# A nanobody interface on a colicin-like immunity protein

A tryptophan, set in a helix among acidic residues, is the most distinctive feature of this site on the self-protective colicin-like immunity protein from Nocardiopsaceae. The binder is a 125-residue nanobody (VHH). All structures and binding outcomes here are computed, not measured.

Target sequence: MSSAPVAPYVELCRQFVRGGMTASCFESLFLVMYKSEMRELESHYSDMAELFWAVDAYCPDPDIRDSSDLDEEQLRSAARGFVEAVQGEV

Starting nanobody: QVQLVESGGGSVQAGGSLRLSCAASGQTSSLAVMGWFRQAPGKEREGVAALNPKRGYTYYADSVKGRFTVSLDNAKNTVYLQMNSLKPEDTALYYCAAASEVVYKPSDSSLYDYWGQGTQVTVSA

Predicted structure:
């Protein structure tokens, strides 16, 4: 079908949401992909920006994490929300 | 406890500019995110822009990206929304919002703890 520029990010999020990778792996892969992204993301710029917002705020160490940081469950919530926003509520 | 007071709203012709201000007072050192929302008559409230003060990262809705800029003056605990190239579609009641913990989805109004009273922006054709 169509190969939307965001499709690799949707698949990455799905793997993370269902427990197929660690939050650290998800963060690392997302940042590498996002920082190297040269394609137009069209109508999904704000969805990508919201996901990046969460990835950037994620802190895995509870001893370092403060109120400006997200934990793993909040990061998973952001990833789930991204998939829902891009693919609809269905 | 934090209080937010918006100002700077008004009427302008399409293509014009306005700068909104949101002065925060009270326990402002506890704030992890500040943002702007708007609600037009007959429409749902929507996220416009947000700022994470600690990280400096910003979020913008697709409809305003490139035209609006959110910024922070730490010395005055004041967040600004510079609105350029205004369109009639930007007509709405604009709200300042904030939360004491960072939100995972800056456009989701249910995640914000504190709200201002709103300031009206009207853009005529």
């Amino acid at each position: 079908m169509s190969s939307a520029p965001v499709a690799p990010y949707v698949e990455l999020c799905r793997q993370f949401v269902r427990g197929g990778m660690t939050a650290s792996c998800f963060e690392s892969l997302f940042l590498v992909m996002y920082k190297s992204e040269m394609r137009e993301l069209e109508s999904h710029y704000s969805d990508m920006a919201e996901l990046f917002w969460a990835v950037d705020a994620y802190c895995p160490d509870p001893d370092i994490r403060d109120s400006s940081d997200l934990d793993e469950e909040q990061l998973r919530s952001a990833a789930r929300g991204f998939v829902e926003a891009v693919q609809g509520e269905v | 406890q934090v209080q937010l007071v918006e100002s700077g709203g008004g009427s302008v012709q399409a293509g014009g500019s306005l700068r909104l201000s949101c002065a925060a007072s009270g326990q402002t050192s506890s704030l992890a995110v500040m943002g702007w929302f708007r609600q037009a008559p007959g429409k749902e409230r929507e996220g416009v822009a947000a700022l994470n003060p600690k990280r400096g990262y910003t979020y913008y809705a697709d409809s305003v990206k490139g035209r609006f800029t959110v910024s922070l003056d730490n010395a005055k605990n004041t967040v600004y929304l510079q609105m350029n190239s205004l369109k009639p579609e930007d007509t709405a009641l604009y709200y300042c919002a904030a939360a004491s913990e960072v939100v995972y989805k800056p456009s989701d109004s249910s995640l914000y703890d504190y709200w201002g009273q709103g300031t009206q922006v009207t853009v005529s054709a």

Residues are numbered sequentially along each chain, not by an antibody scheme. In the starting model, all three CDR loops meet the tryptophan, target W53. Mutations are always in the nanobody, and each mutant is made from and compared with the parent, the best design up to that point.

## CDR2 and the target's D56 and D69

R55→V replaces a CDR2 arginine that forms salt bridges with target D56 and D69, hydrogen-bonds to the D56 backbone and rests against A57. With valine in place, the target is predicted to be engaged less well than by the parent. The mutant cannot be placed reliably, but a short, neutral side chain presumably leaves the aspartates without a partner.

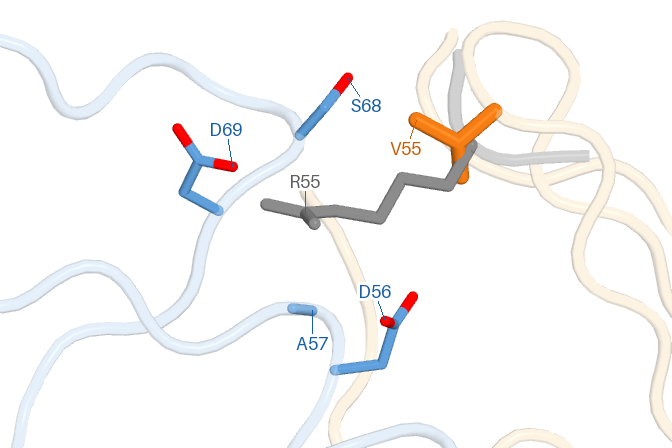
R55→V near target D56, A57 and D69, with the old side chain in gray, the new one in orange and target residues in blue. These views use one predicted model apiece and draw its polar contacts as dashes; some don't hold up in repeat predictions, and the text doesn't count them.

V33→F + N52→L + R55→H + E101→Q changes the same arginine along with V33 and N52, which lie against target W53, and E101, which grazes target S67. The likely effect, as computed, is weaker binding. No dependable pose emerges. Histidine is shorter than arginine and mostly uncharged, and phenylalanine may crowd the tryptophan, but their effects cannot be separated here.

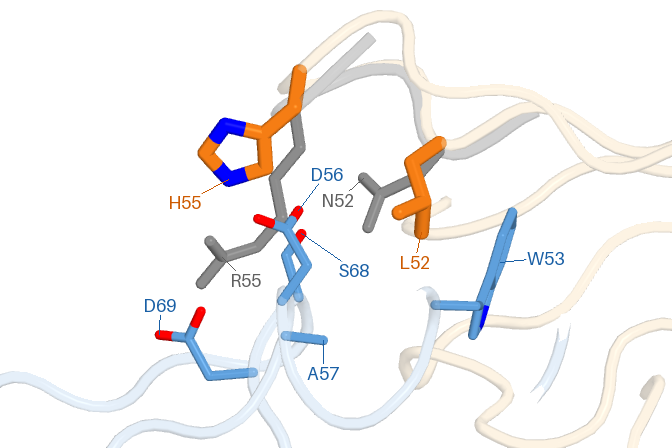
R55→H and N52→L beside target W53, D56 and D69.

## The target's E50 and W53

K105→F puts an aromatic ring in place of a CDR3 lysine that lies along target E50. The model expects binding to fall. The new contacts are uncertain, although a rigid, nonpolar ring seems a poor neighbor for a carboxylate.

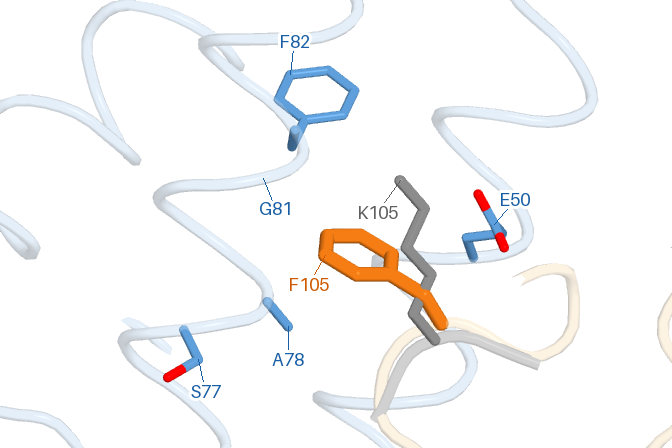
K105→F with target E50, S77, A78 and F82.

K105→W exchanges that lysine beside target E50 for a larger ring that can donate a hydrogen bond. The mutation is predicted to compromise affinity. The complex is again poorly defined, and the agreement with phenylalanine suggests that aromatic bulk does not suit this position.

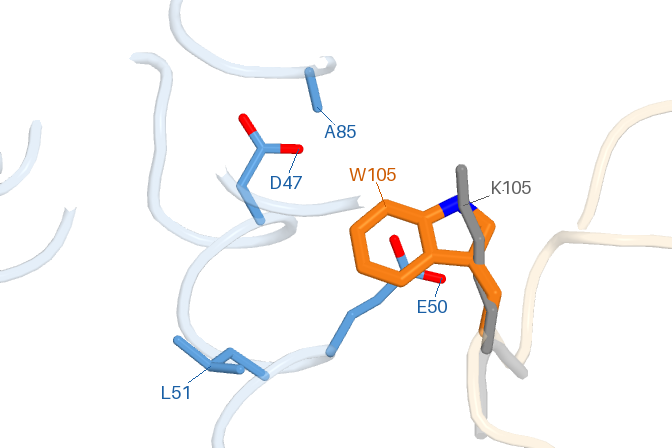
K105→W with target D47, E50, L51 and A85.

R55→K + K105→R + S107→R shortens the cation paired with target D56 and D69 and lengthens the one beside target E50. It also replaces a serine that hydrogen-bonds to E50 through both side chain and backbone. According to the structural model, the combination increases binding, and it becomes the parent.

K55 keeps the salt bridge to target D69, trades D56 for D66 and touches S68. R105 forms a salt bridge with target E50, while R107 pairs with target D47 and E50, contacts S46 and retains the backbone bond. Nearby, nanobody N52 and Y57 gain hydrogen bonds to the backbones of target S68 and D56, respectively. Better charge pairing is a plausible cause, though no single mutation can be credited.

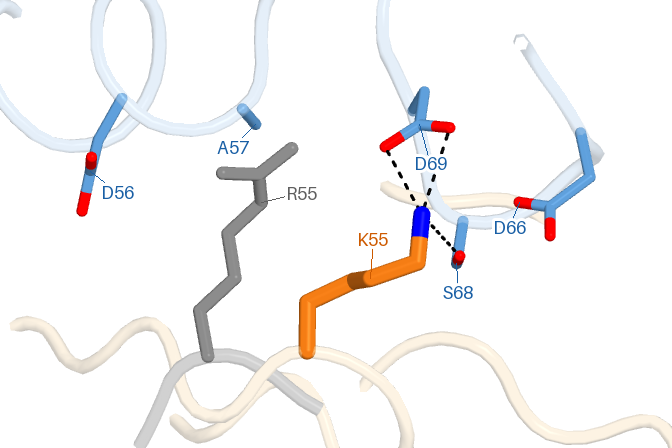
R55→K among target D56, D66, S68 and D69.

R105→F removes the arginine that now packs and pairs with target E50. With phenylalanine in place, modelled engagement is far poorer than the parent's. No pose is well supported. Loss of the salt bridge may contribute, but the ring is also suspect, since it was unfavorable even when it replaced a lysine that had no such bridge.

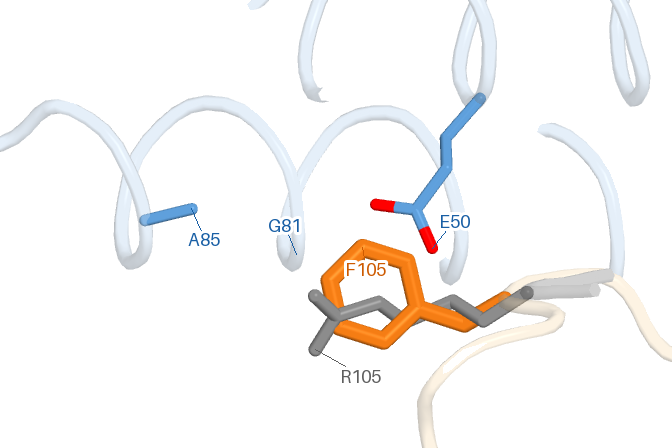
R105→F near target E50, G81 and A85.

V33→R + A50→L + Y104→E + R105→Y enlarges the small V33 and A50, both against target W53. It also replaces the tyrosine lying on target L70, S77 and A78 and the arginine paired with target E50. The predicted effect is much weaker binding. Without a reliable structure, crowding of the tryptophan and another ring at position 105 remain only candidate causes.

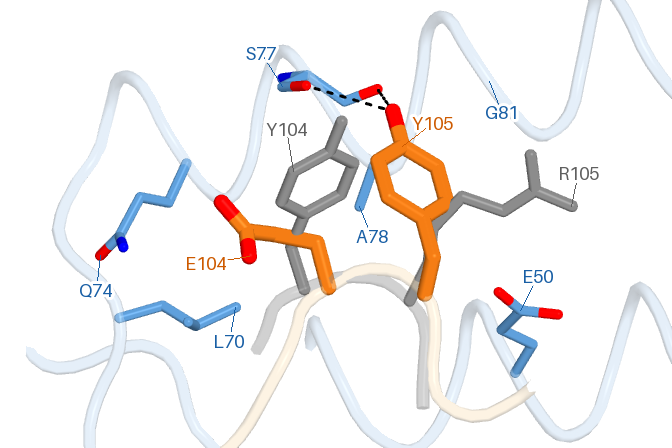
Y104→E and R105→Y with target E50, L70, S77 and A78.

V33→F, on its own, enlarges the CDR1 valine that touches target W53. The model expects binding to fall sharply. The mutant's contacts are unresolved, but this single change suggests that space beside the tryptophan is tight and that extra hydrophobic surface cannot make up for a poor fit.

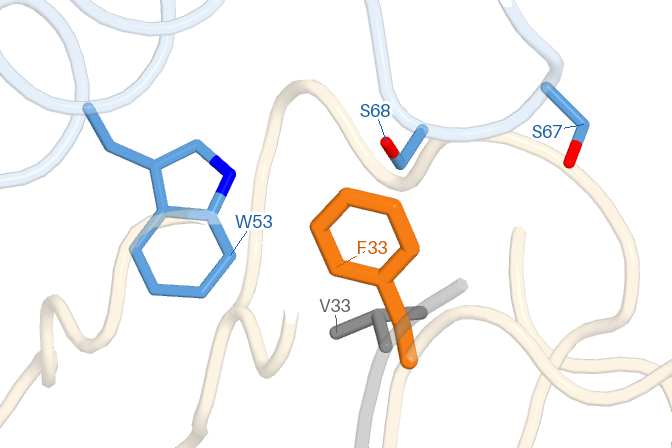
V33→F next to target W53, S67 and S68.

L51→Y + Y57→N + Y59→S + P106→K alters other neighbors of target W53, which L51 only brushes. Besides the tryptophan, Y57 contacts target D56 and A57, Y59 covers target A49 and E50, and P106 sits against E50. These mutations are predicted to compromise affinity severely. The model finds no convincing arrangement, possibly because small polar residues and a flexible lysine cannot reproduce the packing of the tyrosines and proline.

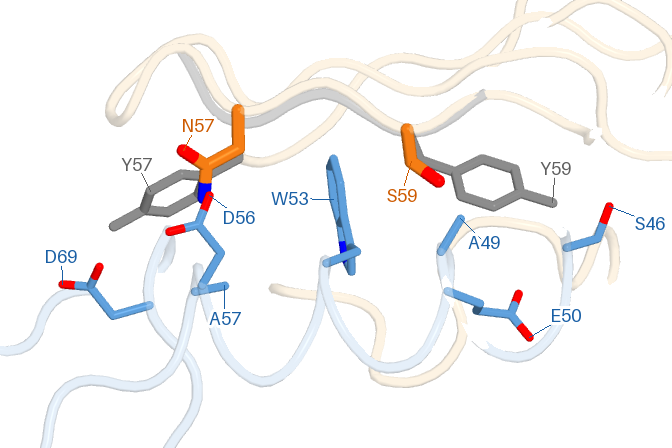
Y57→N and Y59→S with target A49, E50, W53 and D56.

R107→H replaces the arginine that touches target S46 and forms salt bridges with D47 and E50. According to the structural model, this decreases binding. The histidine's placement is uncertain, but it probably lacks the reach and the steady positive charge needed to engage these carboxylates.

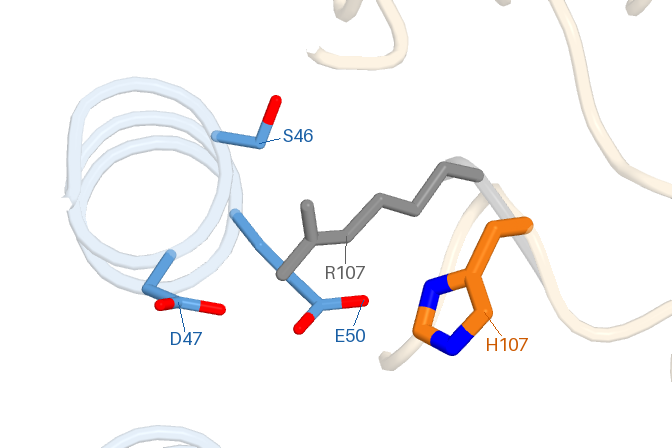
R107→H beside target S46, D47 and E50.

## Aromatic positions in CDR2 and CDR3

L51→H + Y57→R + Y59→G changes the leucine at the fringe of target W53, the tyrosine on target W53, D56 and A57, and the tyrosine on target A49, E50 and W53. With these in place, the target is predicted to be engaged about as well as by the parent, which is retained.

R57 lies against target F52 and W53 and forms a salt bridge with D56, whereas H51 and G59 hardly reach the tryptophan. The new ion pair may offset the packing lost at position 59.

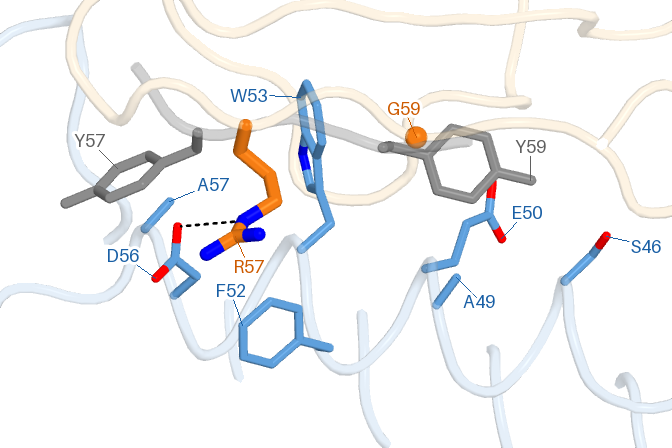
Y57→R and Y59→G with target E50, F52, W53 and D56.

Y104→D substitutes a short acid for the ring that covers target L70, S77 and A78. Predicted binding gets neither appreciably stronger nor weaker, and the mutation is not carried forward. Of those partners, D104 keeps only L70, which suggests that the ring's contacts with S77 and A78 add little.

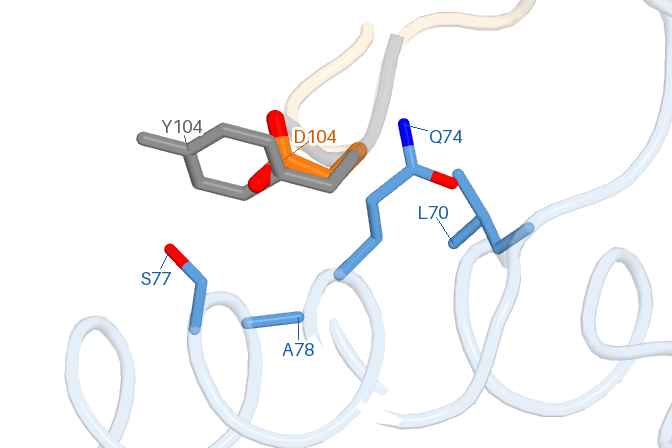
Y104→D with target L70, Q74, S77 and A78.

Y59→W widens the ring that rests on target A49, E50 and W53. The model expects binding to rise, and this mutant becomes the parent. W59 keeps those contacts and extends to target S46, packing against it and hydrogen-bonding to its backbone. Nanobody D62 also gains a bond to that backbone, while several contacts near target D66 and S68 rearrange. The indole probably helps by covering more of the helix while supplying a hydrogen-bond donor.

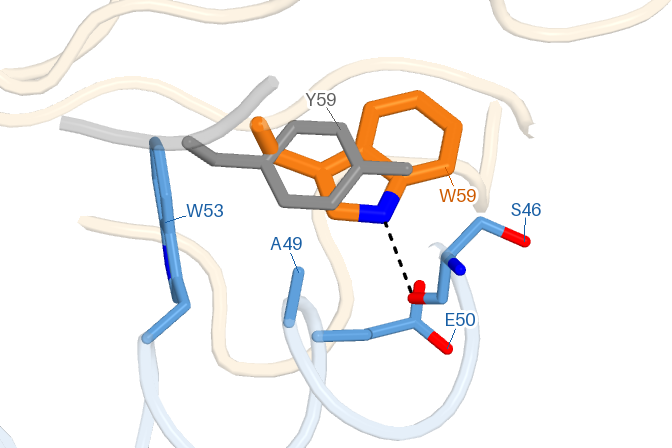
Y59→W along target S46, A49, E50 and W53.

## CDR3 between the target's helices and loop

Y104→R + R105→K + R107→E replaces the tyrosine now on target L70, Q74, S77 and A78 and shortens the cation paired with target E50. It also reverses the charge of R107, which bonds to target S46, D47 and E50. The combination is predicted to compromise affinity heavily. No trustworthy pose results. Repulsion between E107 and the target's acids is a reasonable explanation, although it is not tested alone.

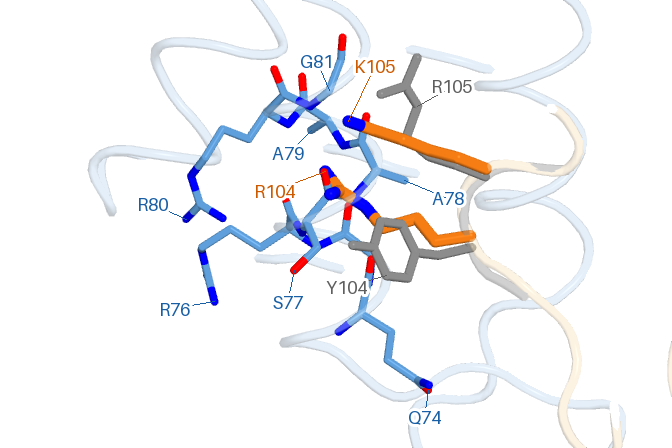
Y104→R and R105→K near target Q74, S77, A78 and R80.

K54→G + Y104→P + R107→S removes a lysine that pairs with target D66 and touches S68, the tyrosine over target L70, and the arginine bridging target D47 and E50. According to the structural model, binding decreases greatly. The new contacts cannot be assigned. Lost ion pairs at both ends of the site could be responsible, as could a proline that distorts CDR3.

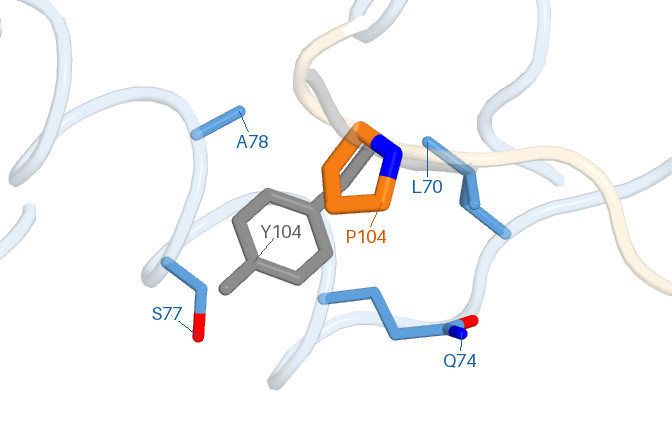
Y104→P with target L70, Q74, S77 and A78.

Y57→I + Y104→H + R105→T + P106→V replaces the tyrosine on target W53 and D56, the tyrosine on target L70, Q74, S77 and A78, the arginine paired with target E50, and the proline against target E50 and W53. With this set in place, the target is predicted to be engaged better than by the parent, and the whole set is carried forward.

I57 contacts target F52 as well as W53 and D56, and H104 stays on target L70, Q74 and S77. V106 preserves the proline's packing and adds a backbone hydrogen bond to target E50, plausibly through the amide hydrogen that proline lacks. T105 makes only glancing contact, so a salt bridge from this position appears dispensable here. The new bond and packing may explain the gain, but the individual contributions are unknown.

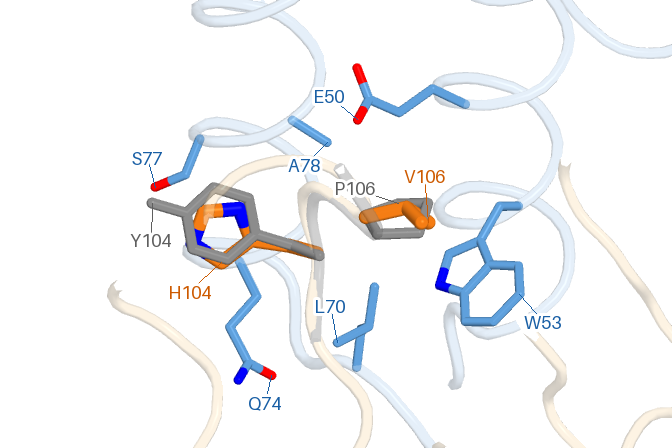
Y104→H and P106→V with target E50, W53, L70 and Q74.

V102→T introduces a hydroxyl where valine nestles against target W53, S68, D69 and L70 and shares a backbone hydrogen bond with S67. The predicted effect is that binding stays about the same, and the parent is kept. T102 holds the backbone bond and the loop contacts but no longer packs against the tryptophan. Its similar branched shape probably accounts for the tolerance.

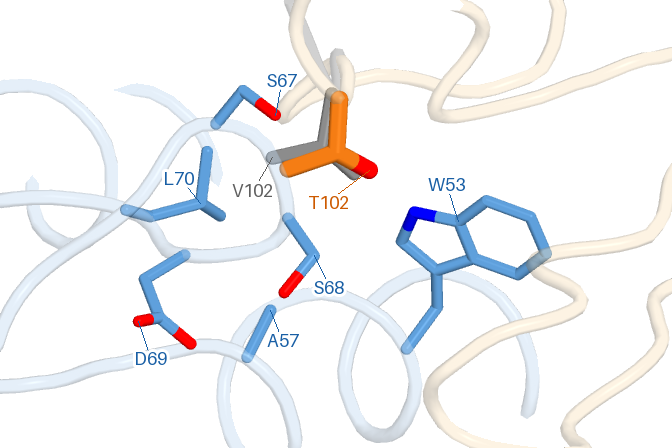
V102→T among target W53, S67, S68, D69 and L70.

## The interface as a whole

The best design carries R55→K + Y57→I + Y59→W + Y104→H + K105→T + P106→V + S107→R relative to the start. It is predicted to bind far better than the starting nanobody, with moderate confidence in the modelled interface.

Final nanobody: QVQLVESGGGSVQAGGSLRLSCAASGQTSSLAVMGWFRQAPGKEREGVAALNPKKGITWYADSVKGRFTVSLDNAKNTVYLQMNSLKPEDTALYYCAAASEVVHTVRDSSLYDYWGQGTQVTVSA

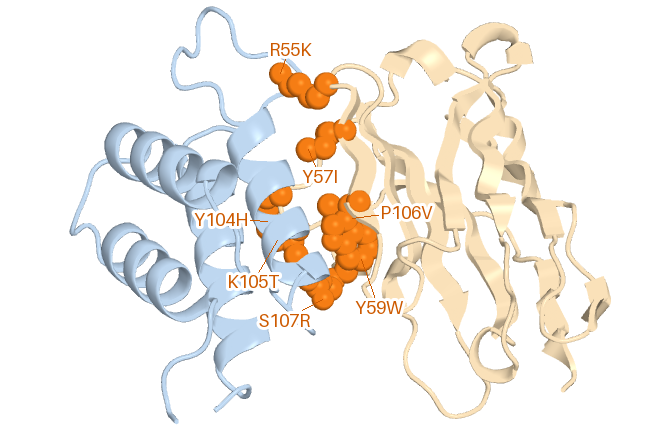
The final complex, with the target in pale blue, the nanobody in pale orange and side chains that differ from the start as orange spheres.

The predictions favor a close-fitting, largely nonpolar enclosure for target W53, built from compact nanobody residues V33, A50, N52, V102 and V106, together with I57 and a broad ring at 59. W59 is the only gain traced to a single mutation. Backbone hydrogen bonds from CDR3 to target E50, W53 and S67 accompany this packing, and framework D62 bonds to target Y45 and S46.

Around that core, the predictions favor positive side chains that reach the target's acids: arginine at nanobody position 107 for target D47 and E50, and lysine or arginine at 55 for target D69. Other nanobody positions are more permissive: 104 accepts tyrosine, aspartate or, in combination, histidine, while 102 accepts threonine and 105 need not be charged.

The predictions disfavor a bulky ring at nanobody position 33, aromatic residues at 105, and loss of the positive charge at 55 or 107.